User: What surface does this binder cover on its target, the UPF0237 protein ENN33_10635 from Ignavibacteria?

Target sequence: MEKFPADDSTPASNELAEGRVIITSFGLNEPGIVAAITKSLSEAKCDIQDISQKLMEEFFTMIMIVDITNSPKDFKELQQELKEVAEKLNIKIYLQHEDVFRMMHRL

Starting minibinder, 83 residues: SEEAARRERARRWLIAFSRRAFARASRGLAAGRRRSPALFASVREFGRNLADIFEYIMENMADVLTGDDLRELDRMERFLRAQ

This is the structural model for those sequences.
């Protein structure tokens, strides 16, 4: 069910801004990619709630749903850390808030 | 050969993936321009990330792609970066 709330009485936006992000990874496959990404997320106290990956020939794509609610790091800090991981692995990793991701996939 | 068939499947998947992602970004950019600066900014960031993926594909996976594929990816990348 993806209906927006008609009446939202939440005084703070923290419940509405669910602590879930979508992490997309793309690149040439090599051993250790998933381990490096999940290690970074674990060290940041993120909860990986779903992983979907597809391997085609020598390349790798992965979409993760990650709850960052309990992380001491915010979206921007996590984005920068995963960018550094991506550079070391020579892959692309980027984060999207769940709302933006879902809107993009509806169009 | 079996390797050639695998490379062709990978090529077709890669191009289809790129086209689908590009279409989503293009539609999102158009909608964002009409609706709100915040939505537009978010979709522009997605578009720049996608352009980075297209550049990565052209730099690292050219062996799988045809010349026409590469020209299409280049056009899509340039479009996204210009937004």
């Amino acid at each position: 069910m993806e209906k927006f709330p008609a009446d939202d009485s939440t005084p703070a936006s923290n419940e509405l801004a669910e602590g879930r992000v979508i992490i997309t990874s793309f690149g040439l496959n090599e051993p250790g990619i998933v381990a490096a990404i999940t290690k970074s997320l674990s060290e940041a106290k993120c909860d990986i709630q779903d992983i979907s990956q597809k391997l085609m020939e020598e390349f790798f794509t992965m979409i993760m749903i990650v709850d960052i609610t309990n992380s001491p790091k915010d979206f921007k800090e996590l984005q920068q850390e995963l960018k550094e991981v991506a550079e070391k692995l020579n892959i692309k990793i980027y984060l999207q808030h769940e709302d933006v991701f879902r809107m993009m996939h509806r169009l | 050969s079996e390797e050639a068939a695998r490379r062709e499947r990978a090529r077709r998947w890669l191009i289809a993936f790129s086209r689908r992602a590009f279409a989503r970004a293009s539609r999102g950019l158009a909608a964002g321009r009409r609706r709100s600066p915040a939505l537009f900014a978010s979709v522009r960031e997605f578009g720049r990330n996608l352009a980075d993926i297209f550049e990565y594909i052209m730099e690292n996976m050219a062996d799988v792609l045809t010349g026409d594929d590469l020209r299409e990816l280049d056009r899509m990348e340039r479009f996204l970066r210009a937004q």

Expert: It covers a strand surface bearing the target's F26, M56, F59 and Y94, neighboring loops including E57 and N90, and a helical stretch from V100 to H105. Two binder helices lie across this area. All structures and binding effects here are computed rather than measured, and may be mistaken.

User: Rate the binder change I53->W: helps, hurts, or neutral?

Expert: It is predicted to hurt badly. I53, on helix 2, nestles against the target's F26, K92 and Y94. With tryptophan, no reliable binding arrangement emerges, perhaps because the ring is too bulky for that space. The starting design stays.

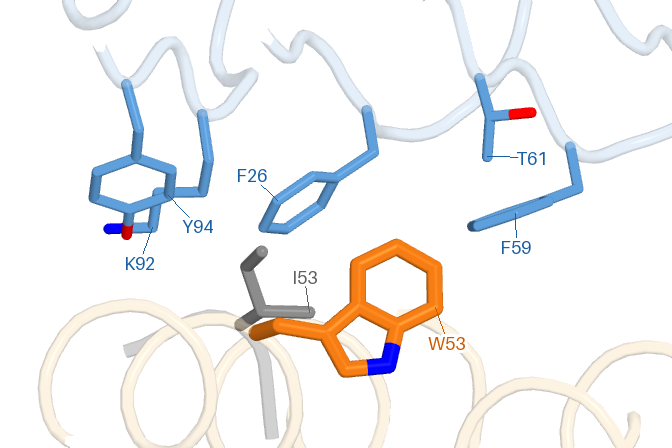
I53->W near target F26, K92 and Y94, with the old side chain gray, the new one orange and target residues blue. Only one of the repeated predictions is pictured each time, with dashes for its possible hydrogen bonds; the text counts only contacts that most of the models share.

User: In what direction, if any, would R24->F + I53->W move binding?

Expert: Sharply downward, as modelled. R24, on helix 1, rests against target M104 and H105, but this variant has no dependable placement. The tryptophan does that much alone, so the phenylalanine's effect is unclear.

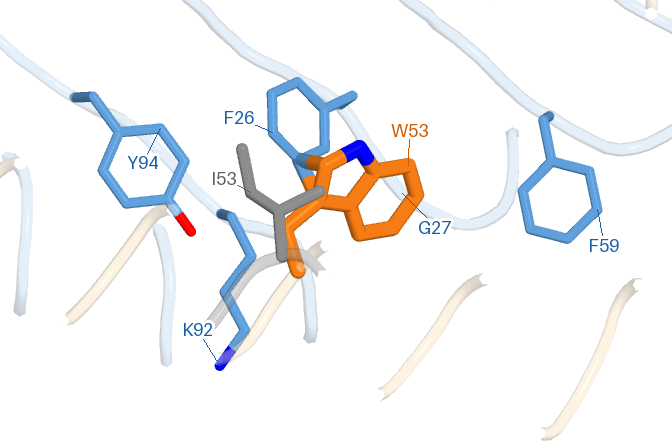
I53->W amid target F26, G27, F59, K92 and Y94.

User: What happens to binding in the E45->K variant?

Expert: It likely falls steeply. E45, on helix 2, hydrogen-bonds to target Q79, and with lysine the complex becomes uncertain. Swapping an acceptor for a positively charged donor may spoil that pairing.

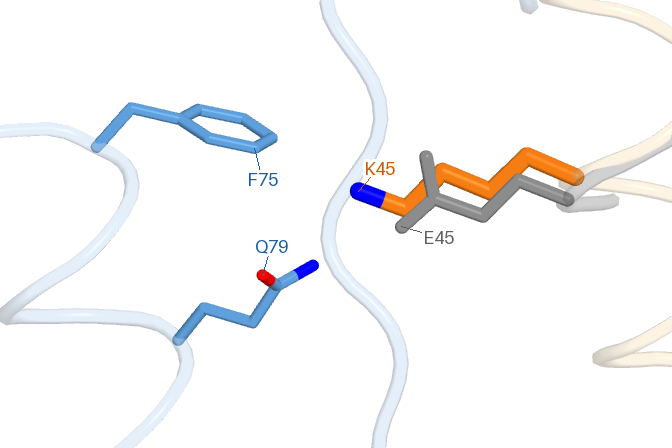
E45->K beside target F75 and Q79.

User: How does A10->S rate: helpful, harmful or neutral?

Expert: Helpful, by prediction. A10, on helix 1, touches target E57 and F59. Serine keeps the F59 contact and hydrogen-bonds to E58, so a small hydroxyl seems to suit this acidic loop. The gain comes despite binder R35 nearing the like-charged target R106. This becomes the best design so far.

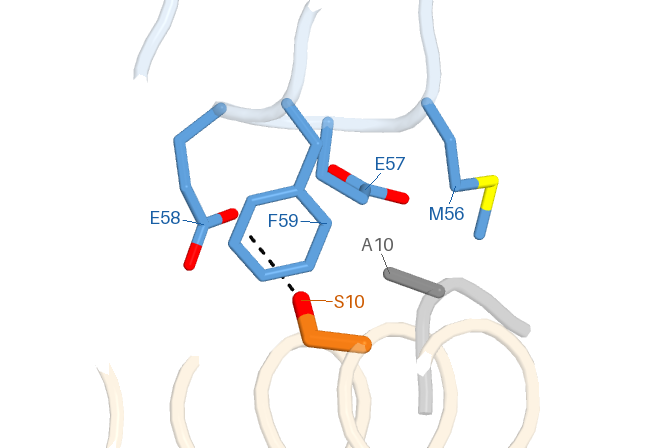
A10->S next to target M56, E57, E58 and F59.

User: Which way, if any, would F46->E + N60->F move binding?

Expert: Far downward, in the prediction. On helix 2, F46 lies against target Q96 and M104, while N60 only grazes L28 and N90. The variant finds no convincing fit. Putting a charge against methionine could be costly, though either change may be responsible.

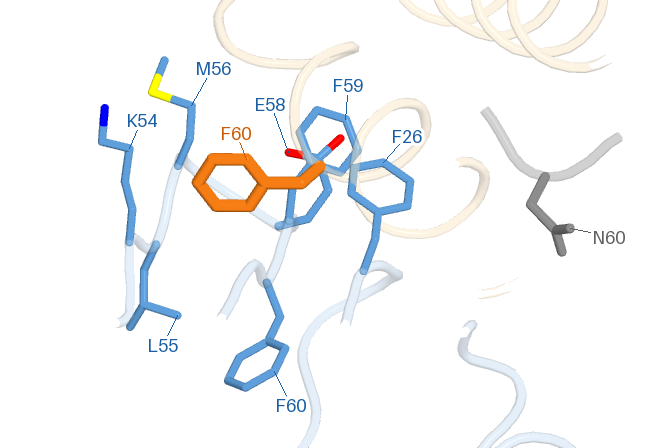
N60->F, overlaid on the earlier design's pose, with target F26, M56 and F59.

User: What happens with F17->Y + S42->Y?

Expert: Binding likely stays put. On helix 1, Y17 meets target F26 as phenylalanine does. On helix 2, Y42 keeps serine's contact with target V100 and adds H97, while binder N60 gains a hydrogen bond to N90. The extra contacts bring no clear benefit, and neither change is kept.

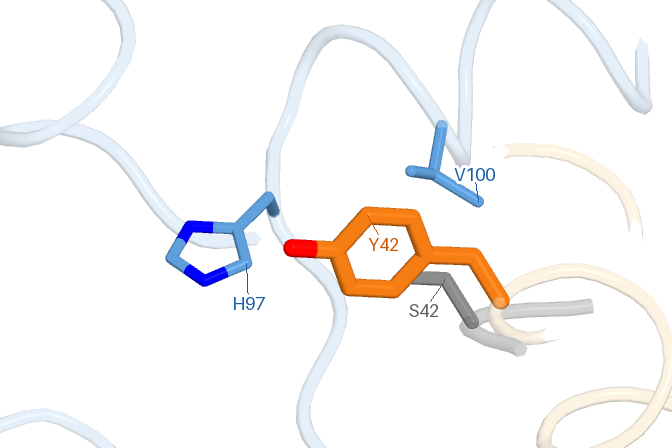
S42->Y by target H97 and V100.

User: Rate S18->A + F46->Y: helps, hurts, or neutral?

Expert: It helps, according to the prediction. Position 18, on helix 1, makes no lasting contact either way. Y46 retains target Q96 and M104 and also reaches H105. Binder N60 bonds to target N90, and binder R35 no longer sits near R106. Tyrosine's longer reach is a plausible cause, though it isn't tested alone. Both changes carry forward.

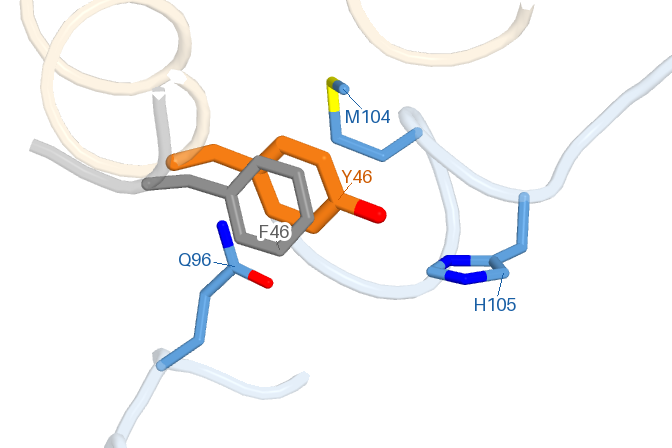
F46->Y among target Q96, M104 and H105.

User: In what direction, if any, would L39->K + D52->Y move binding?

Expert: Steeply downward, as computed. On helix 2, L39 leans on target M103, and D52 hydrogen-bonds to Y94. The variant cannot be placed with confidence. It gives up both a hydrophobic partner for methionine and an acceptor for tyrosine, and either loss could matter.

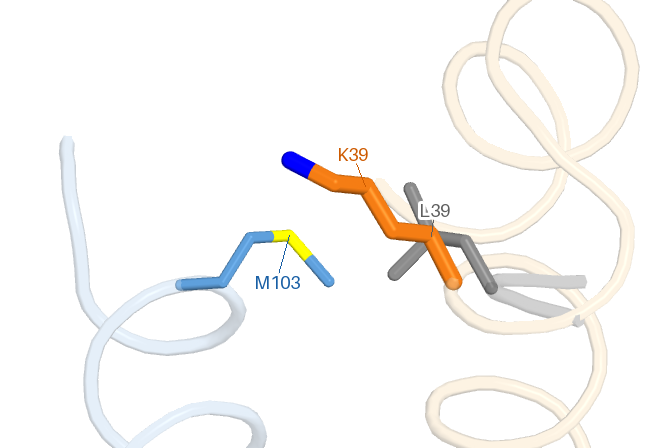
L39->K near target M103, superimposed on the earlier design's pose.

User: What happens to binding in the F17->Y + L50->T variant?

Expert: It likely goes up. Y17 stays against target F26, and position 50, on helix 2, has no persistent contact as leucine or threonine. Elsewhere, binder R24 and Y46 gain hydrogen bonds to target H105. The effect may be indirect, and F17->Y brings no gain in its earlier pairing, so credit is unclear. This is now the best design so far.

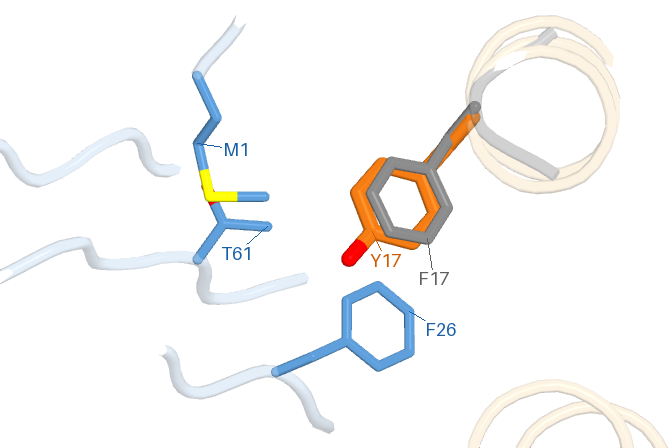
F17->Y with target M1, F26 and T61.

User: Does S10->A + N49->D help, hurt, or do neither?

Expert: It is expected to hurt. Alanine returns to target E57 and F59 but cannot hydrogen-bond to E58. Position 49, on helix 2, touches target Y94 either way, and binder R6 now meets E57. The result fits the earlier gain from serine, although aspartate may contribute. S10 stays.

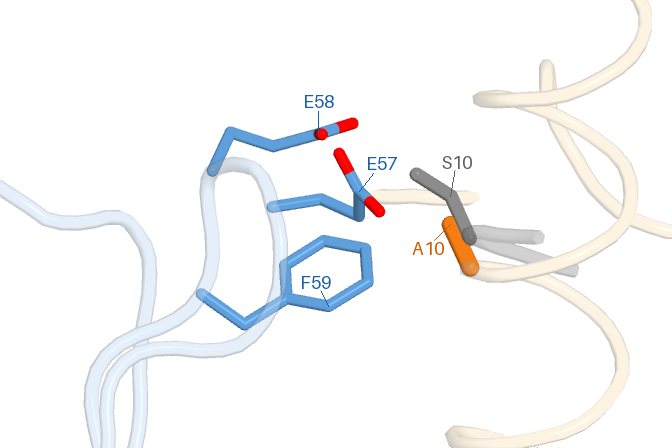
S10->A alongside target E57, E58 and F59.

User: Where would Y17->H + N49->P take binding?

Expert: A long way down, in the model. Histidine only brushes target F26. Proline still touches Y94, as asparagine does, but may distort helix 2. The binder repositions: its D52 settles against Y94, while R24, R27 and E45 lose links to the target's M104 backbone, L107 and Q79, respectively.

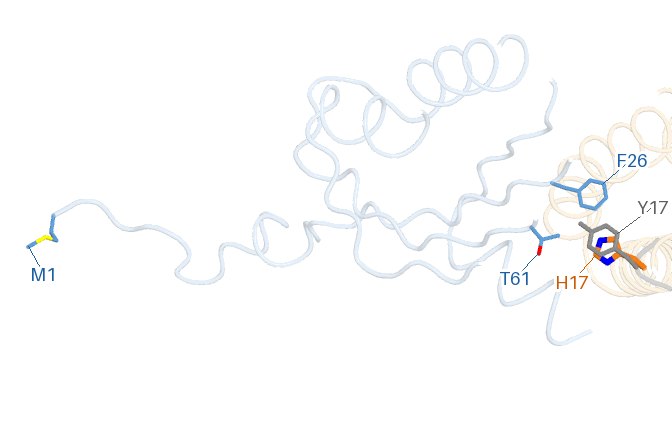
Y17->H near target M1, F26 and T61.

User: What happens in the R6->E + Y17->S variant?

Expert: Binding likely drops sharply. R6, on helix 1, skims target E57, and glutamate puts a like charge there. Serine at 17 no longer reaches F26, and binder S10 switches its hydrogen bond from E58 to E57. Both repulsion and the missing ring could contribute.

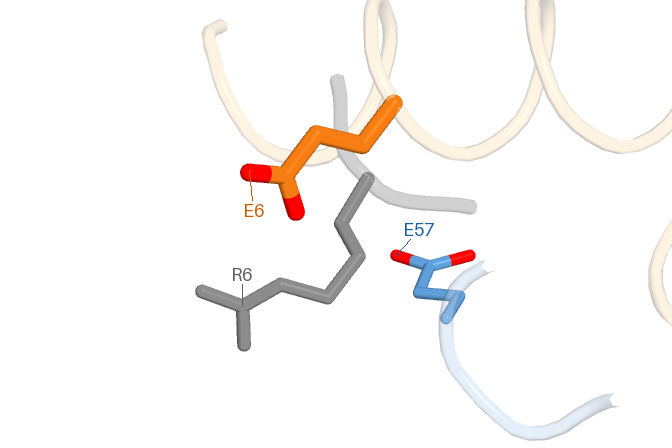
R6->E beside target E57.

User: Rate Y17->K + N60->H: helps, hurts, or neutral?

Expert: The predicted harm is large. Lysine gives up the ring's contact with target F26, and histidine trades the N90 hydrogen bond for faint contact with L28 and N90. Binder S10, W13 and Y46 also lose their respective links to E58, F59 and H105, suggesting a widely loosened interface.

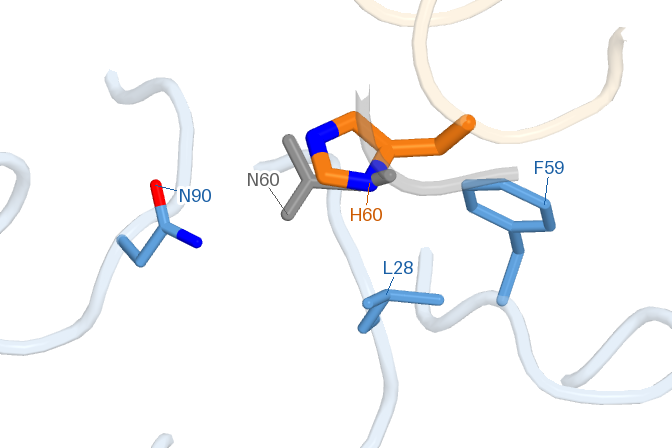
N60->H with target L28, F59 and N90.

User: In what direction, if any, would L39->M + Y56->E move binding?

Expert: Strongly downward, by prediction. L39 touches target M103. Y56, on helix 2, fits against F26, G27, N90, I91 and K92 and hydrogen-bonds to the backbone of L28 and N90. No trustworthy complex emerges for the variant. Methionine is a mild substitution, so losing the tyrosine is the likelier cause, though unproven.

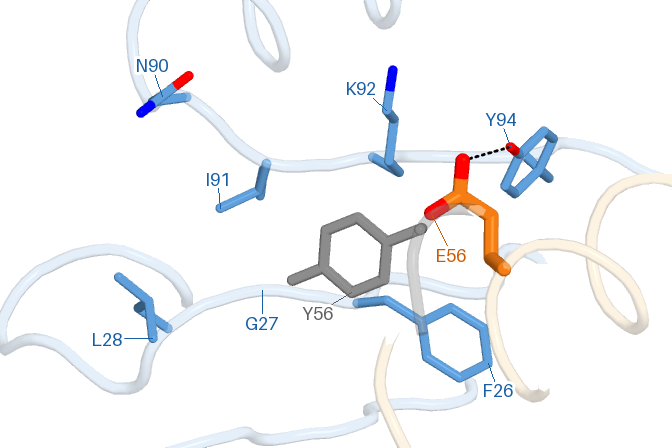
Y56->E facing target F26, G27, L28, N90, I91 and K92.

User: What happens to binding with Y46->Q?

Expert: It likely plunges. Tyrosine lies against target Q96, M104 and H105 and hydrogen-bonds to H105, whereas glutamine meets F75 as the binder moves. Binder R24 loses its bond to the M104 backbone, V43 leaves M104, and R27 leaves L107. This lone change suggests that the ring anchors this end of the interface.

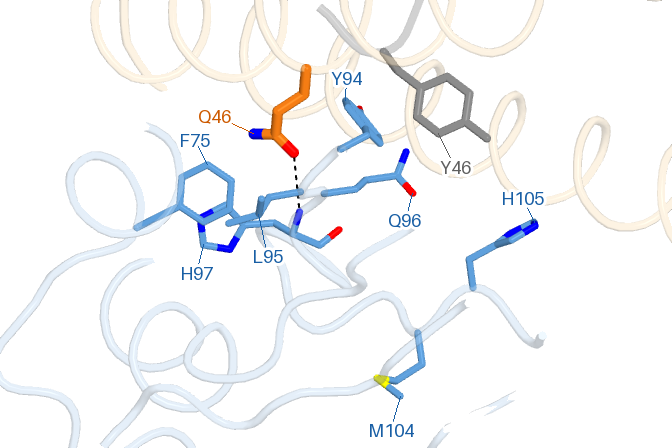
Y46->Q amid target F75, Q96, M104 and H105.

User: Is R24->Q + Y46->K helpful, harmful or neutral?

Expert: Very harmful, as modelled. Glutamine keeps a hydrogen bond to target H105 but loses arginine's snug contact with M104 and H105 and its backbone bond. Lysine retains Q96 and M104 but not H105. Farther off, binder W13, Y56 and N60 lose their respective links to F26, I91 and N90. A flexible chain seems a poor substitute for the ring, though Q24 may share the blame.

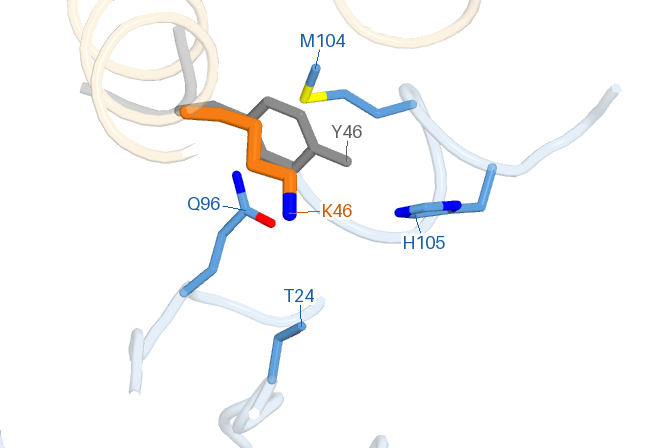
Y46->K by target Q96, M104 and H105.

User: Which way, if any, would L14->F + Y46->Q move binding?

Expert: Far downward, as computed. The binder sits differently, and position 14, on helix 1, exchanges target F26 and F59 for M56 and T61. Q46 leaves M104 and H105, touching F75 and Q96 and bonding to the H97 backbone. Binder W13 gains K54, but R9 loses its salt bridge to E57, and S10 loses E58 and F59. Y46->Q is damaging alone, so phenylalanine's part is uncertain.

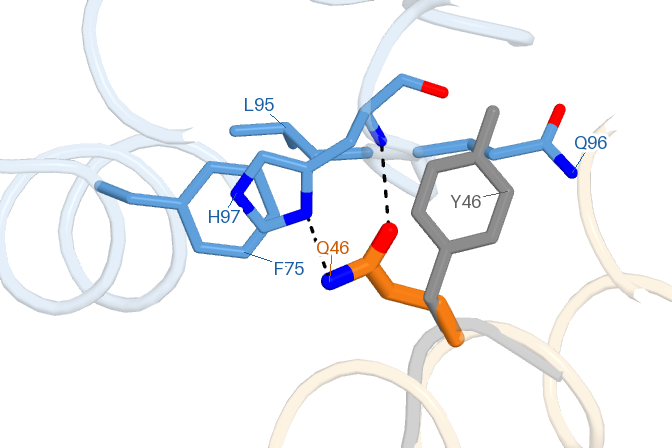
Y46->Q with target F75, Q96 and H97, the old binder overlaid on the new pose.

User: What happens in the A38->E + S42->K variant?

Expert: Binding likely holds level. Position 38, on helix 2, forms no stable contact before or after. K42 keeps target V100 and adds H97, as tyrosine does there, again without clear benefit. These positions appear tolerant, and neither change is adopted.

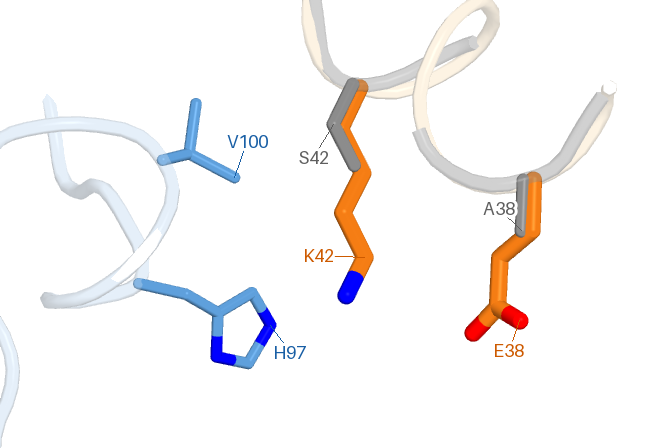
A38->E + S42->K near target H97 and V100.

User: Rate R9->Q + Y17->A: helps, hurts, or neutral?

Expert: It hurts, in the prediction. On helix 1, uncharged glutamine forfeits the salt bridge to target E57. Alanine falls short of F26, and binder W13 loses F26 too. Either loss could explain the decline.

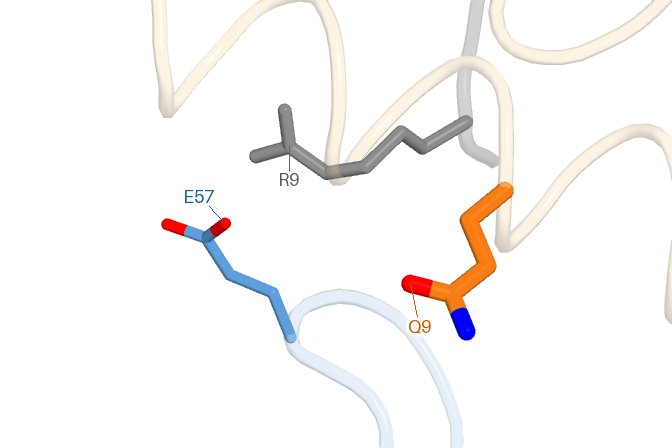
R9->Q next to target E57.

User: Which design comes out best overall?

Expert: The one carrying A10->S + F17->Y + S18->A + F46->Y + L50->T. It is predicted to bind far better than the start, with a confidently modelled interface.

Final sequence: SEEAARRERSRRWLIAYARRAFARASRGLAAGRRRSPALFASVREYGRNTADIFEYIMENMADVLTGDDLRELDRMERFLRAQ

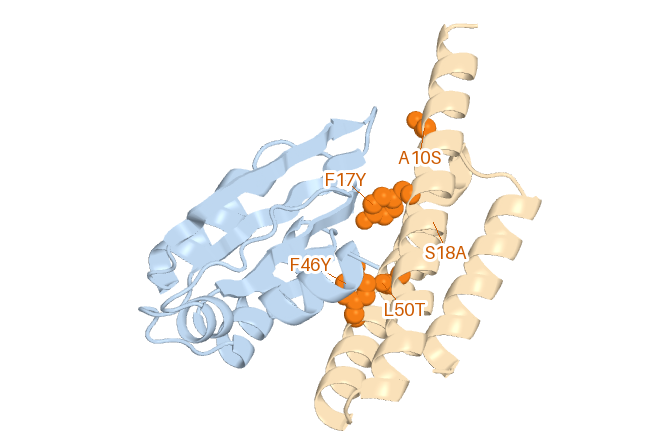
The whole final complex, with the target pale blue, the binder pale orange and side chains that differ from the start as orange spheres.

User: What does this target want from a binder?

Expert: The predictions favor hydrophobic and aromatic cover around target F26, supplied by binder W13, L14, Y17, I53, Y56, I57 and M61, though several are never tested alone. Position 17 appears to need phenylalanine or tyrosine, and Y56 adds hydrogen bonds to the target's backbone. Near target M104 and H105, they favor an aromatic ring at binder position 46, tyrosine in the best design, supported by R24 and V43, with L39 against M103.

At the polar edges, they favor binder S10 and R9 facing the target's acidic E57 and E58, along with hydrogen bonds from binder E45 to Q79, D52 to Y94 and N60 to N90. Binder positions 38 and 42 look permissive.

They argue most directly against tryptophan at binder position 53, lysine at 45 and glutamine at 46. Paired changes also caution against proline within helix 2, an acidic side chain beside target E57, and giving up the ring at 17 or 56.